# A minibinder for a Sphingomonas NTF2 family protein

The target was a nuclear transport factor 2 (NTF2) family protein from Sphingomonas. Its site combined a β-strand, whose backbone was available for pairing, with a nearby helix rich in nonpolar side chains.

Target sequence: MDWRATFGLGCCMSNRARQWLLVLSVLSLSACSTPDTTQAAQMVGRFHAAYNGGRIDLLAGMTSPAFRAAGGPGAFERMMDKVRAKLGKVRSAKQVNWRVNVGTGGATTLLQDDTVFERGKARESFVFVEDHGHPALNAYNINSPDLL

Starting binder, 85 residues: SDDYNIILDGSYDDDGNLSVVITKTGGREYRFVFVFDGDTVDVTAEMDGKIVKLHLDVSREEVDNNFPLLLRIMAELPRKLAALQ

Predicted structure:
Amino acid sequence: MDWRATFGLGCCMSNRARQWLLVLSVLSLSACSTPDTTQAAQMVGRFHAAYNGGRIDLLAGMTSPAFRAAGGPGAFERMMDKVRAKLGKVRSAKQVNWRVNVGTGGATTLLQDDTVFERGKARESFVFVEDHGHPALNAYNINSPDLL
Amino acid sequence: SDDYNIILDGSYDDDGNLSVVITKTGGREYRFVFVFDGDTVDVTAEMDGKIVKLHLDVSREEVDNNFPLLLRIMAELPRKLAALQ
């Protein structure tokens, strides 16, 4: 909230345009801690690669401490084993939505994919938080009529 | 509440066009529409009752692979509006 960080643009801009630019500038100027949907998308690619390789241990290694605490021992691994048994490997994924949420308490990135598996389709949702400068998976959801 | 809670929502339609909505807590939303055509994009937003447009030689793949670029593109529209005043 330091008014001295304002770039002196106010005299030439409407109040709404200036506020808009300031919002975007805050997001752009936070280079080291700004959430980055590209980094999160790379993590989803690594998630799918480890999943396809049967490396459920690597999937668990991508999770945040809060994710691990919330699910209890082995819960995520058991869910992912069930998903793999029912749907098979990922064939393709298409990003359909993303959300970046930035606040004084930190930032989160949500990615949603339409994912095609060998035996079905699903909507996957990934929530990432910053953990020592890198995204960590803080929530995972999969929704498919093919998961009976 | 958090006075600087900023939410950016991106969604793709069936043609691969991107809509971005930026919301500040308790504030209004700002909507940007990206219409991709091969290696180019038309970006449109309504600002202060005016339609502001930008045409760039940027593909969807470039935007998808470079989030800071997406932010910089969206920042050009308020700057363009300011130049009209």

All structures and effects described here came from computational prediction, not measurement, and real binding may differ.

At the start, the binder's first strand paired with target V96, W98, V100 and V102, while side chains from its sheet and helix met target W20, V23, L27 and W98. Each candidate carried one or more swaps and was compared with the parent sequence, the best design up to that point.

## The paired strands and their nonpolar surroundings

Modeling suggested that, upon S11Y/V20I/Y30W/F67L, the binder lost much of its affinity. Binder F67 had rested against target D36, T37, W98 and V100, whereas the smaller leucine reached only W98. Position 30 lost its hold on target W20, and the binder shifted. Reduced nonpolar packing was a plausible cause, although no single swap could be blamed.

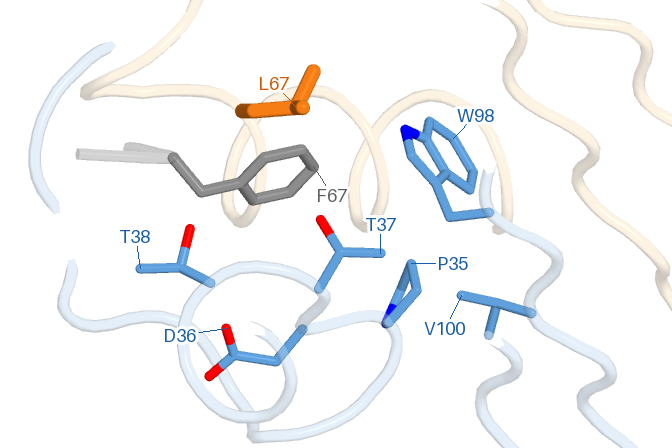
F67L is shown with the old side chain in gray, the new one in orange, and target residues including D36, T37, W98 and V100 in blue. In every panel, a dashed line is a polar contact in that particular model; the text goes by what most predictions agree on, which may be fewer bonds.

With D2E/N5M/L8K/D9T, affinity was expected to fall steeply. Binder L8 had lain among target L27, W98 and V100; lysine kept the backbone hydrogen bond but packed against W98 alone. Threonine at position 9 gave up the salt bridge to target R99, and the binder adopted a different pose. Placing a charge in a nonpolar patch and removing an ion pair may both have contributed.

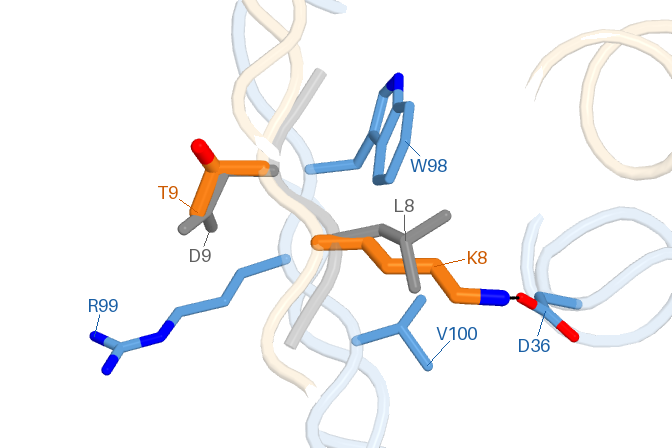
L8K and D9T are shown near target W98, R99 and V100, with the old binder laid onto the new pose.

The Y4V/G10W/S11N/P78Y candidate showed far poorer predicted binding. In the parent sequence, G10 had formed a backbone hydrogen bond with target W98, and P78 had touched target W20. Large rings at these positions might have crowded the interface, but the candidate could not be placed reliably, so its contacts were unknown.

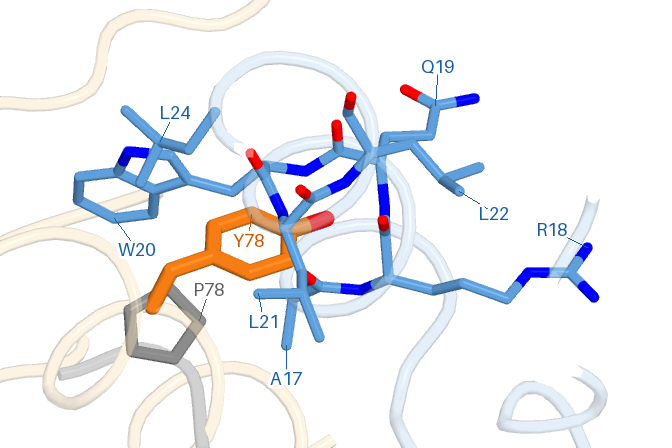
P78Y is shown near target W20 and its neighbors, with the candidate laid onto the earlier pose.

Following I6Y/R28S/L71A/A75Y, computed binding was greatly reduced. Serine removed a positive charge close to target R16, ordinarily a relief. However, tyrosine at position 6 met target V102 instead of V23, and alanine at 71 no longer reached target L27. The binder shifted, and weaker contact with the target helix may have outweighed any electrostatic benefit.

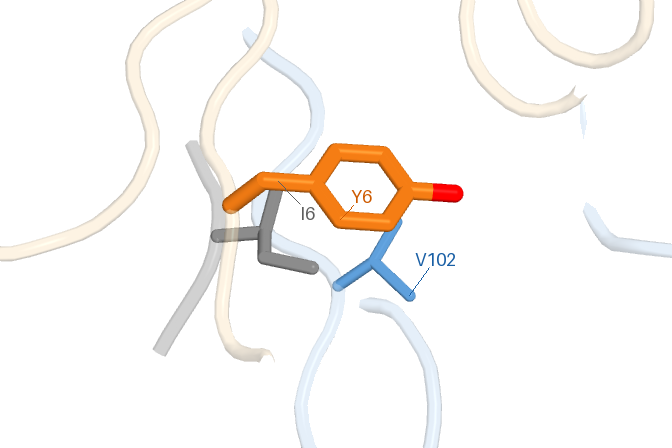
I6Y is shown beside target V102, with the old binder laid onto the new pose.

Judged against the parent sequence, the predicted effect of M74E was a large reduction in binding. The methionine, on the binder helix, had only grazed target L24; glutamate grazed target L24 and S28 in a different pose. Such light contacts explained little, though a carboxylate may have been costly so near a nonpolar surface.

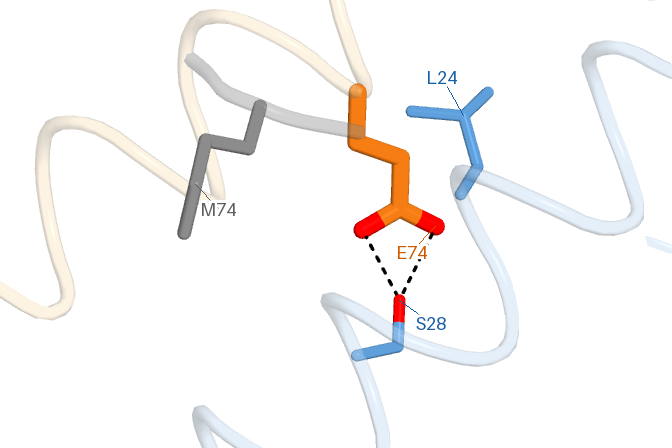
M74E is shown near target L24 and S28, with the old binder superimposed on the new pose.

The L8Q/D9L/E46K/L70H candidate was predicted to bind much worse, and no dependable complex emerged. Binder L8 and L70, both formerly against target W98, became polar, while position 9 lost the charge that had paired with target R99. Any of these changes could have undermined the interface.

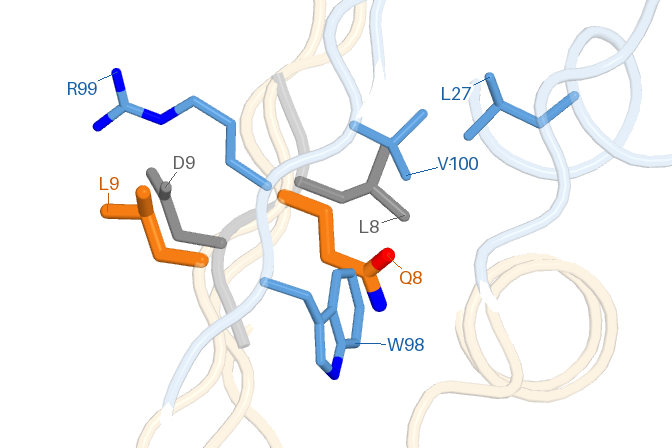
L8Q and D9L are shown with target L27, W98, R99 and V100, with the candidate laid onto the earlier pose.

Modeling suggested that G10T alone cost the binder a great deal of affinity. Glycine had paired through its backbone with target W98, but with threonine the binder found no convincing placement. The added bulk or the hydroxyl may have been unwelcome beside the indole ring. The starting design remained the parent sequence.

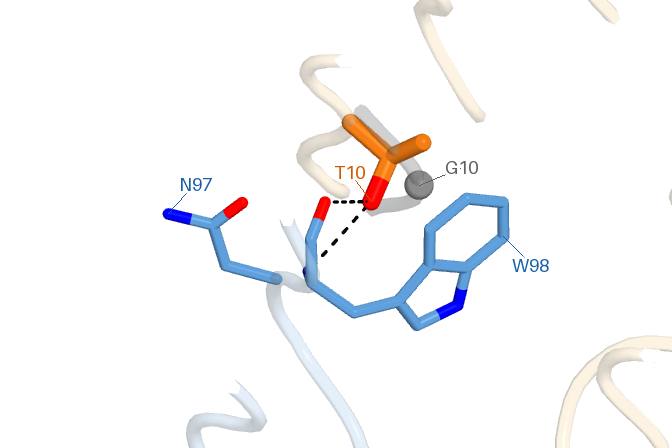
G10T is shown beside target N97 and W98.

## The flanks of the interface

With K24D/F32P/N65Q/F67V, affinity was expected to rise. On the binder's second strand, D24 reached target Q19, where lysine had made no lasting contact. Binder loop residue N65 had merely brushed target T38; the longer glutamine hydrogen-bonded to target T37 and Q95 and lay against W98. These gains may have offset the loss of target W20 by position 32 and the narrower reach of V67, which retained only target V100. All four swaps were carried forward, their separate contributions unresolved.

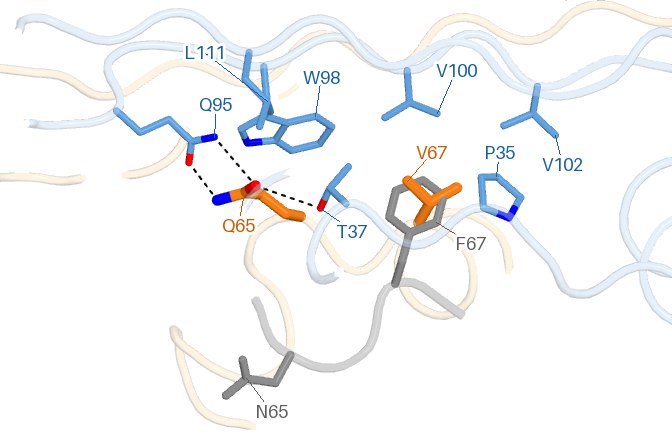
F67V and N65Q are shown near target T37, Q95, W98 and V100, with the old binder laid onto the new pose.

The N5A/I6L/G10A/P78I candidate showed much poorer modeled binding than this new parent sequence. Alanine at position 10 gained contact with target W98, and new hydrogen bonds formed to target N97. However, position 6 lost target W20 and V23, position 78 also lost W20, and binder Y4 gave up its packing. Added bonds along the strand apparently could not make up for these losses.

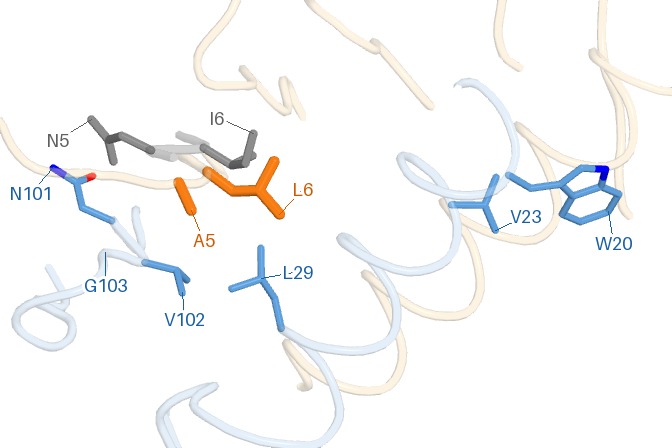
I6L and N5A are shown with target W20, V23, N101 and V102.

Following D24A, predicted binding was reduced. Alanine touched target V23 in place of Q19, and binder R28 moved away from target R16. The result suggested that a polar side chain facing the glutamine amide suited this edge better than a methyl group did.

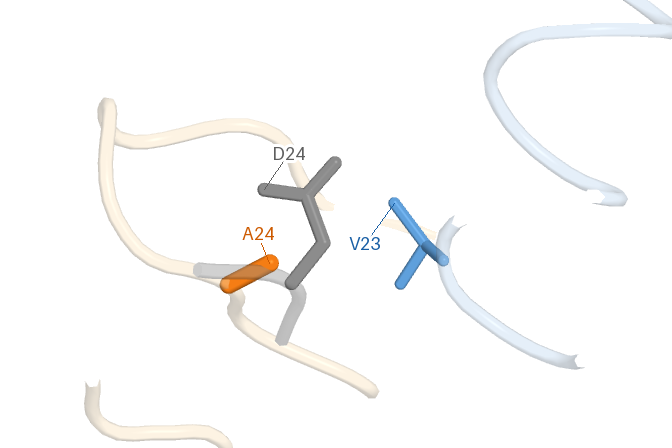
D24A is shown beside target V23, with the old binder superimposed on the new pose.

## The strand position facing target W98

The computed effect of G10L was a reduction in binding. Leucine lay against target W98, and the binder strand gained hydrogen bonds to target N97. Yet binder Y12 lost both its packing and its hydrogen bond with that tryptophan, so the leucine may have gained its contact at a neighbor's expense.

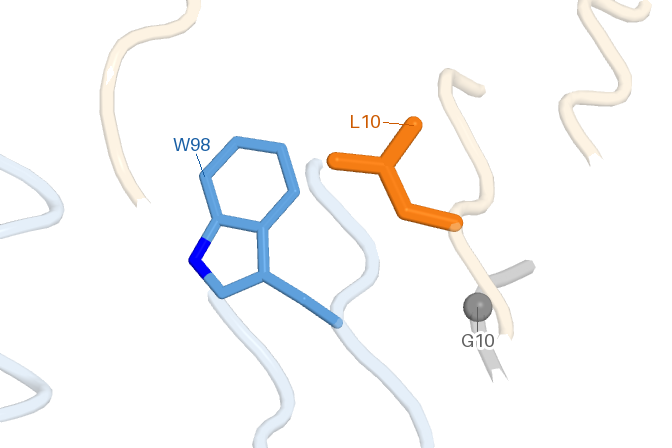
G10L is shown beside target W98.

The G10V candidate was predicted to bind better. Valine likewise met target W98 and brought hydrogen bonds to target N97, but binder Y12 kept its contacts, although binder L18 left the ring. Compact, nonpolar and favorable in β-strands, valine seemed to fit the space. Threonine has a similar shape, which pointed to its hydroxyl as the earlier problem, though it had been tried in a different parent sequence. G10V was carried forward.

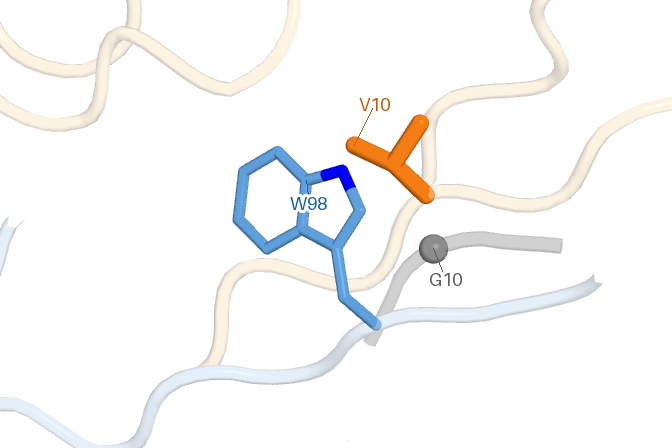
G10V is shown beside target W98.

## The binder helix and the adjoining sheet

Modeling suggested that, upon P78L, the binder retained about the same affinity. Leucine preserved the contact with target W20 and added one with R16, while binder A75 lost its own contact with that tryptophan. Gain and loss appeared to cancel, and the parent sequence kept proline.

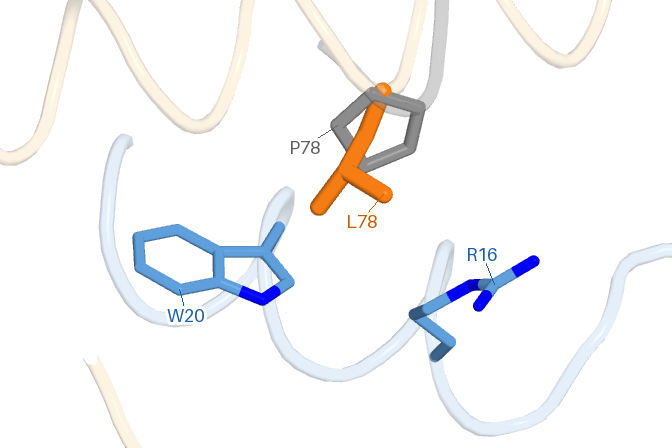
P78L is shown with target R16 and W20.

With I7R/Y12R/D48K/A75M, affinity was expected to fall sharply. Binder R7 stood close to the similarly charged target R99, and K48 lost the salt bridge that aspartate had made with target R16. Arginine at position 12 kept the backbone pairing but none of tyrosine's side-chain contacts with target Q95, V96 and W98. The binder shifted, plausibly through both charge repulsion and lost aromatic packing.

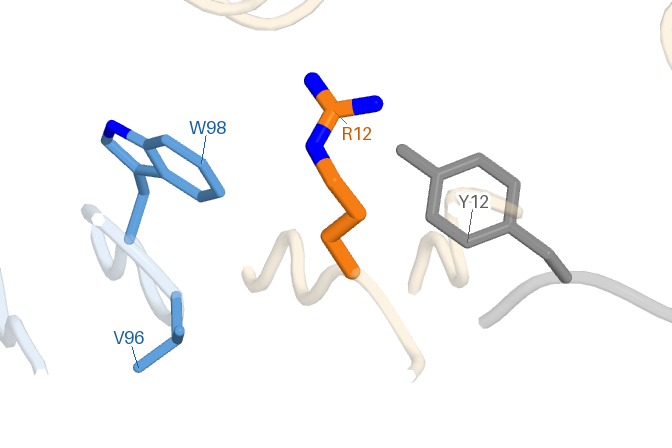
Y12R is shown near target V96 and W98, with the old binder laid onto the new pose.

The P32F candidate showed far poorer predicted binding and yielded no trustworthy pose. Binder P32 had no persistent target contact, so the interface did not explain the result. Phenylalanine had been tolerated here in the starting design, suggesting that proline mattered in combination with the other retained swaps, perhaps by shaping the binder's backbone.

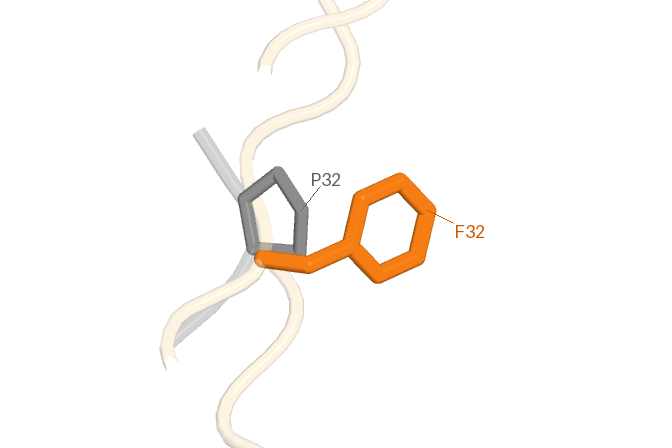
P32F is shown with the candidate laid onto the earlier pose and no target residue near enough to draw.

Following E76L, modeled binding was reduced. Neither side chain at this helix position made lasting contact with the target. Nevertheless, the binder shifted, its I6 leaving target W20 and its D24 losing a hydrogen bond to target Q19. The effect seemed indirect, and its cause remained unclear.

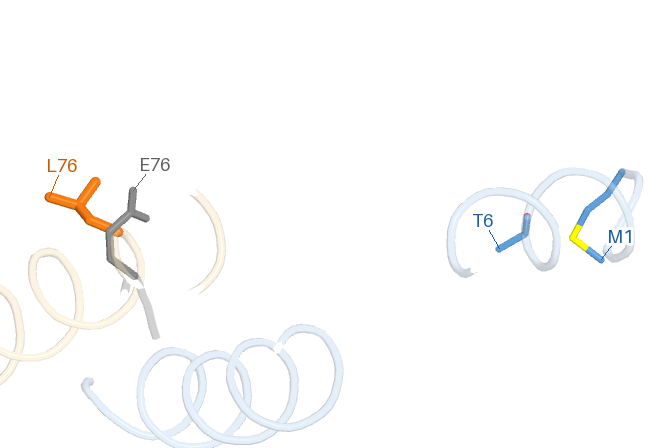
E76L is shown with target M1 and T6.

Judged against the parent sequence, V10M brought a reduction in predicted binding. Methionine kept the backbone bonds to target N97 and W98 and still touched the indole, so the contacts did not distinguish it from valine. As with leucine, a longer and more flexible side chain may have fitted less well.

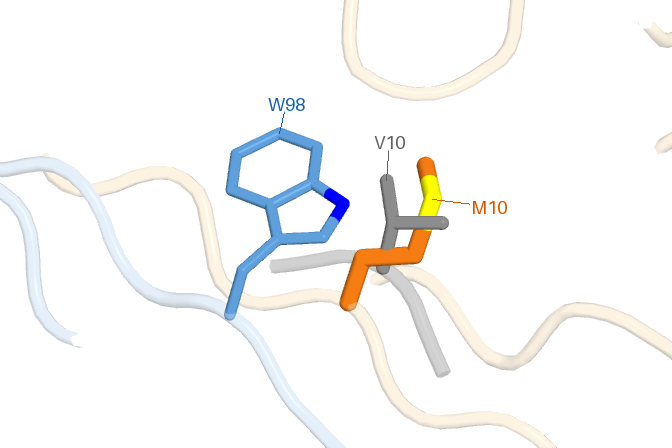
V10M is shown beside target W98.

## The interface as a whole

The best design overall carried G10V/K24D/F32P/N65Q/F67V. It was predicted to bind better than the starting design, with a confidently modeled interface.

Final sequence: SDDYNIILDVSYDDDGNLSVVITDTGGREYRPVFVFDGDTVDVTAEMDGKIVKLHLDVSREEVDQNVPLLLRIMAELPRKLAALQ

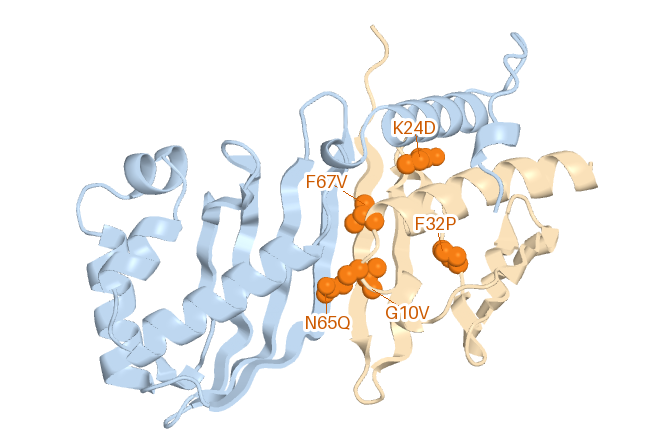
The final complex is shown with the target in pale blue, the binder in pale orange, and side chains that differ from the start as orange spheres.

The predictions favored a binder strand paired along target V96 to T104, with target W98 surrounded by binder L8, V10, Y12, Q65, V67 and L70. Position 10 did best with compact, nonpolar valine, flanked by a nonpolar residue at 8 and an aromatic one at 12. Nonpolar binder residues I6, L71, M74, A75 and P78 covered the target helix around W20, and leucine served about equally at 78.

At the margins, the favored design used polar partners: binder D24 for target Q19, binder Q65 for target T37 and Q95, and acidic binder D9 and D48 near target R99 and R16, respectively. Binder P32 and E76 were worth keeping despite lacking direct contacts. The predictions disfavored long or polar side chains at position 10 and a negative charge at 74. Less certainly, because those swaps came in groups, they also disfavored polar residues at 8 and 70, positive charges near the target's arginines, and changes that surrendered contact with its helix.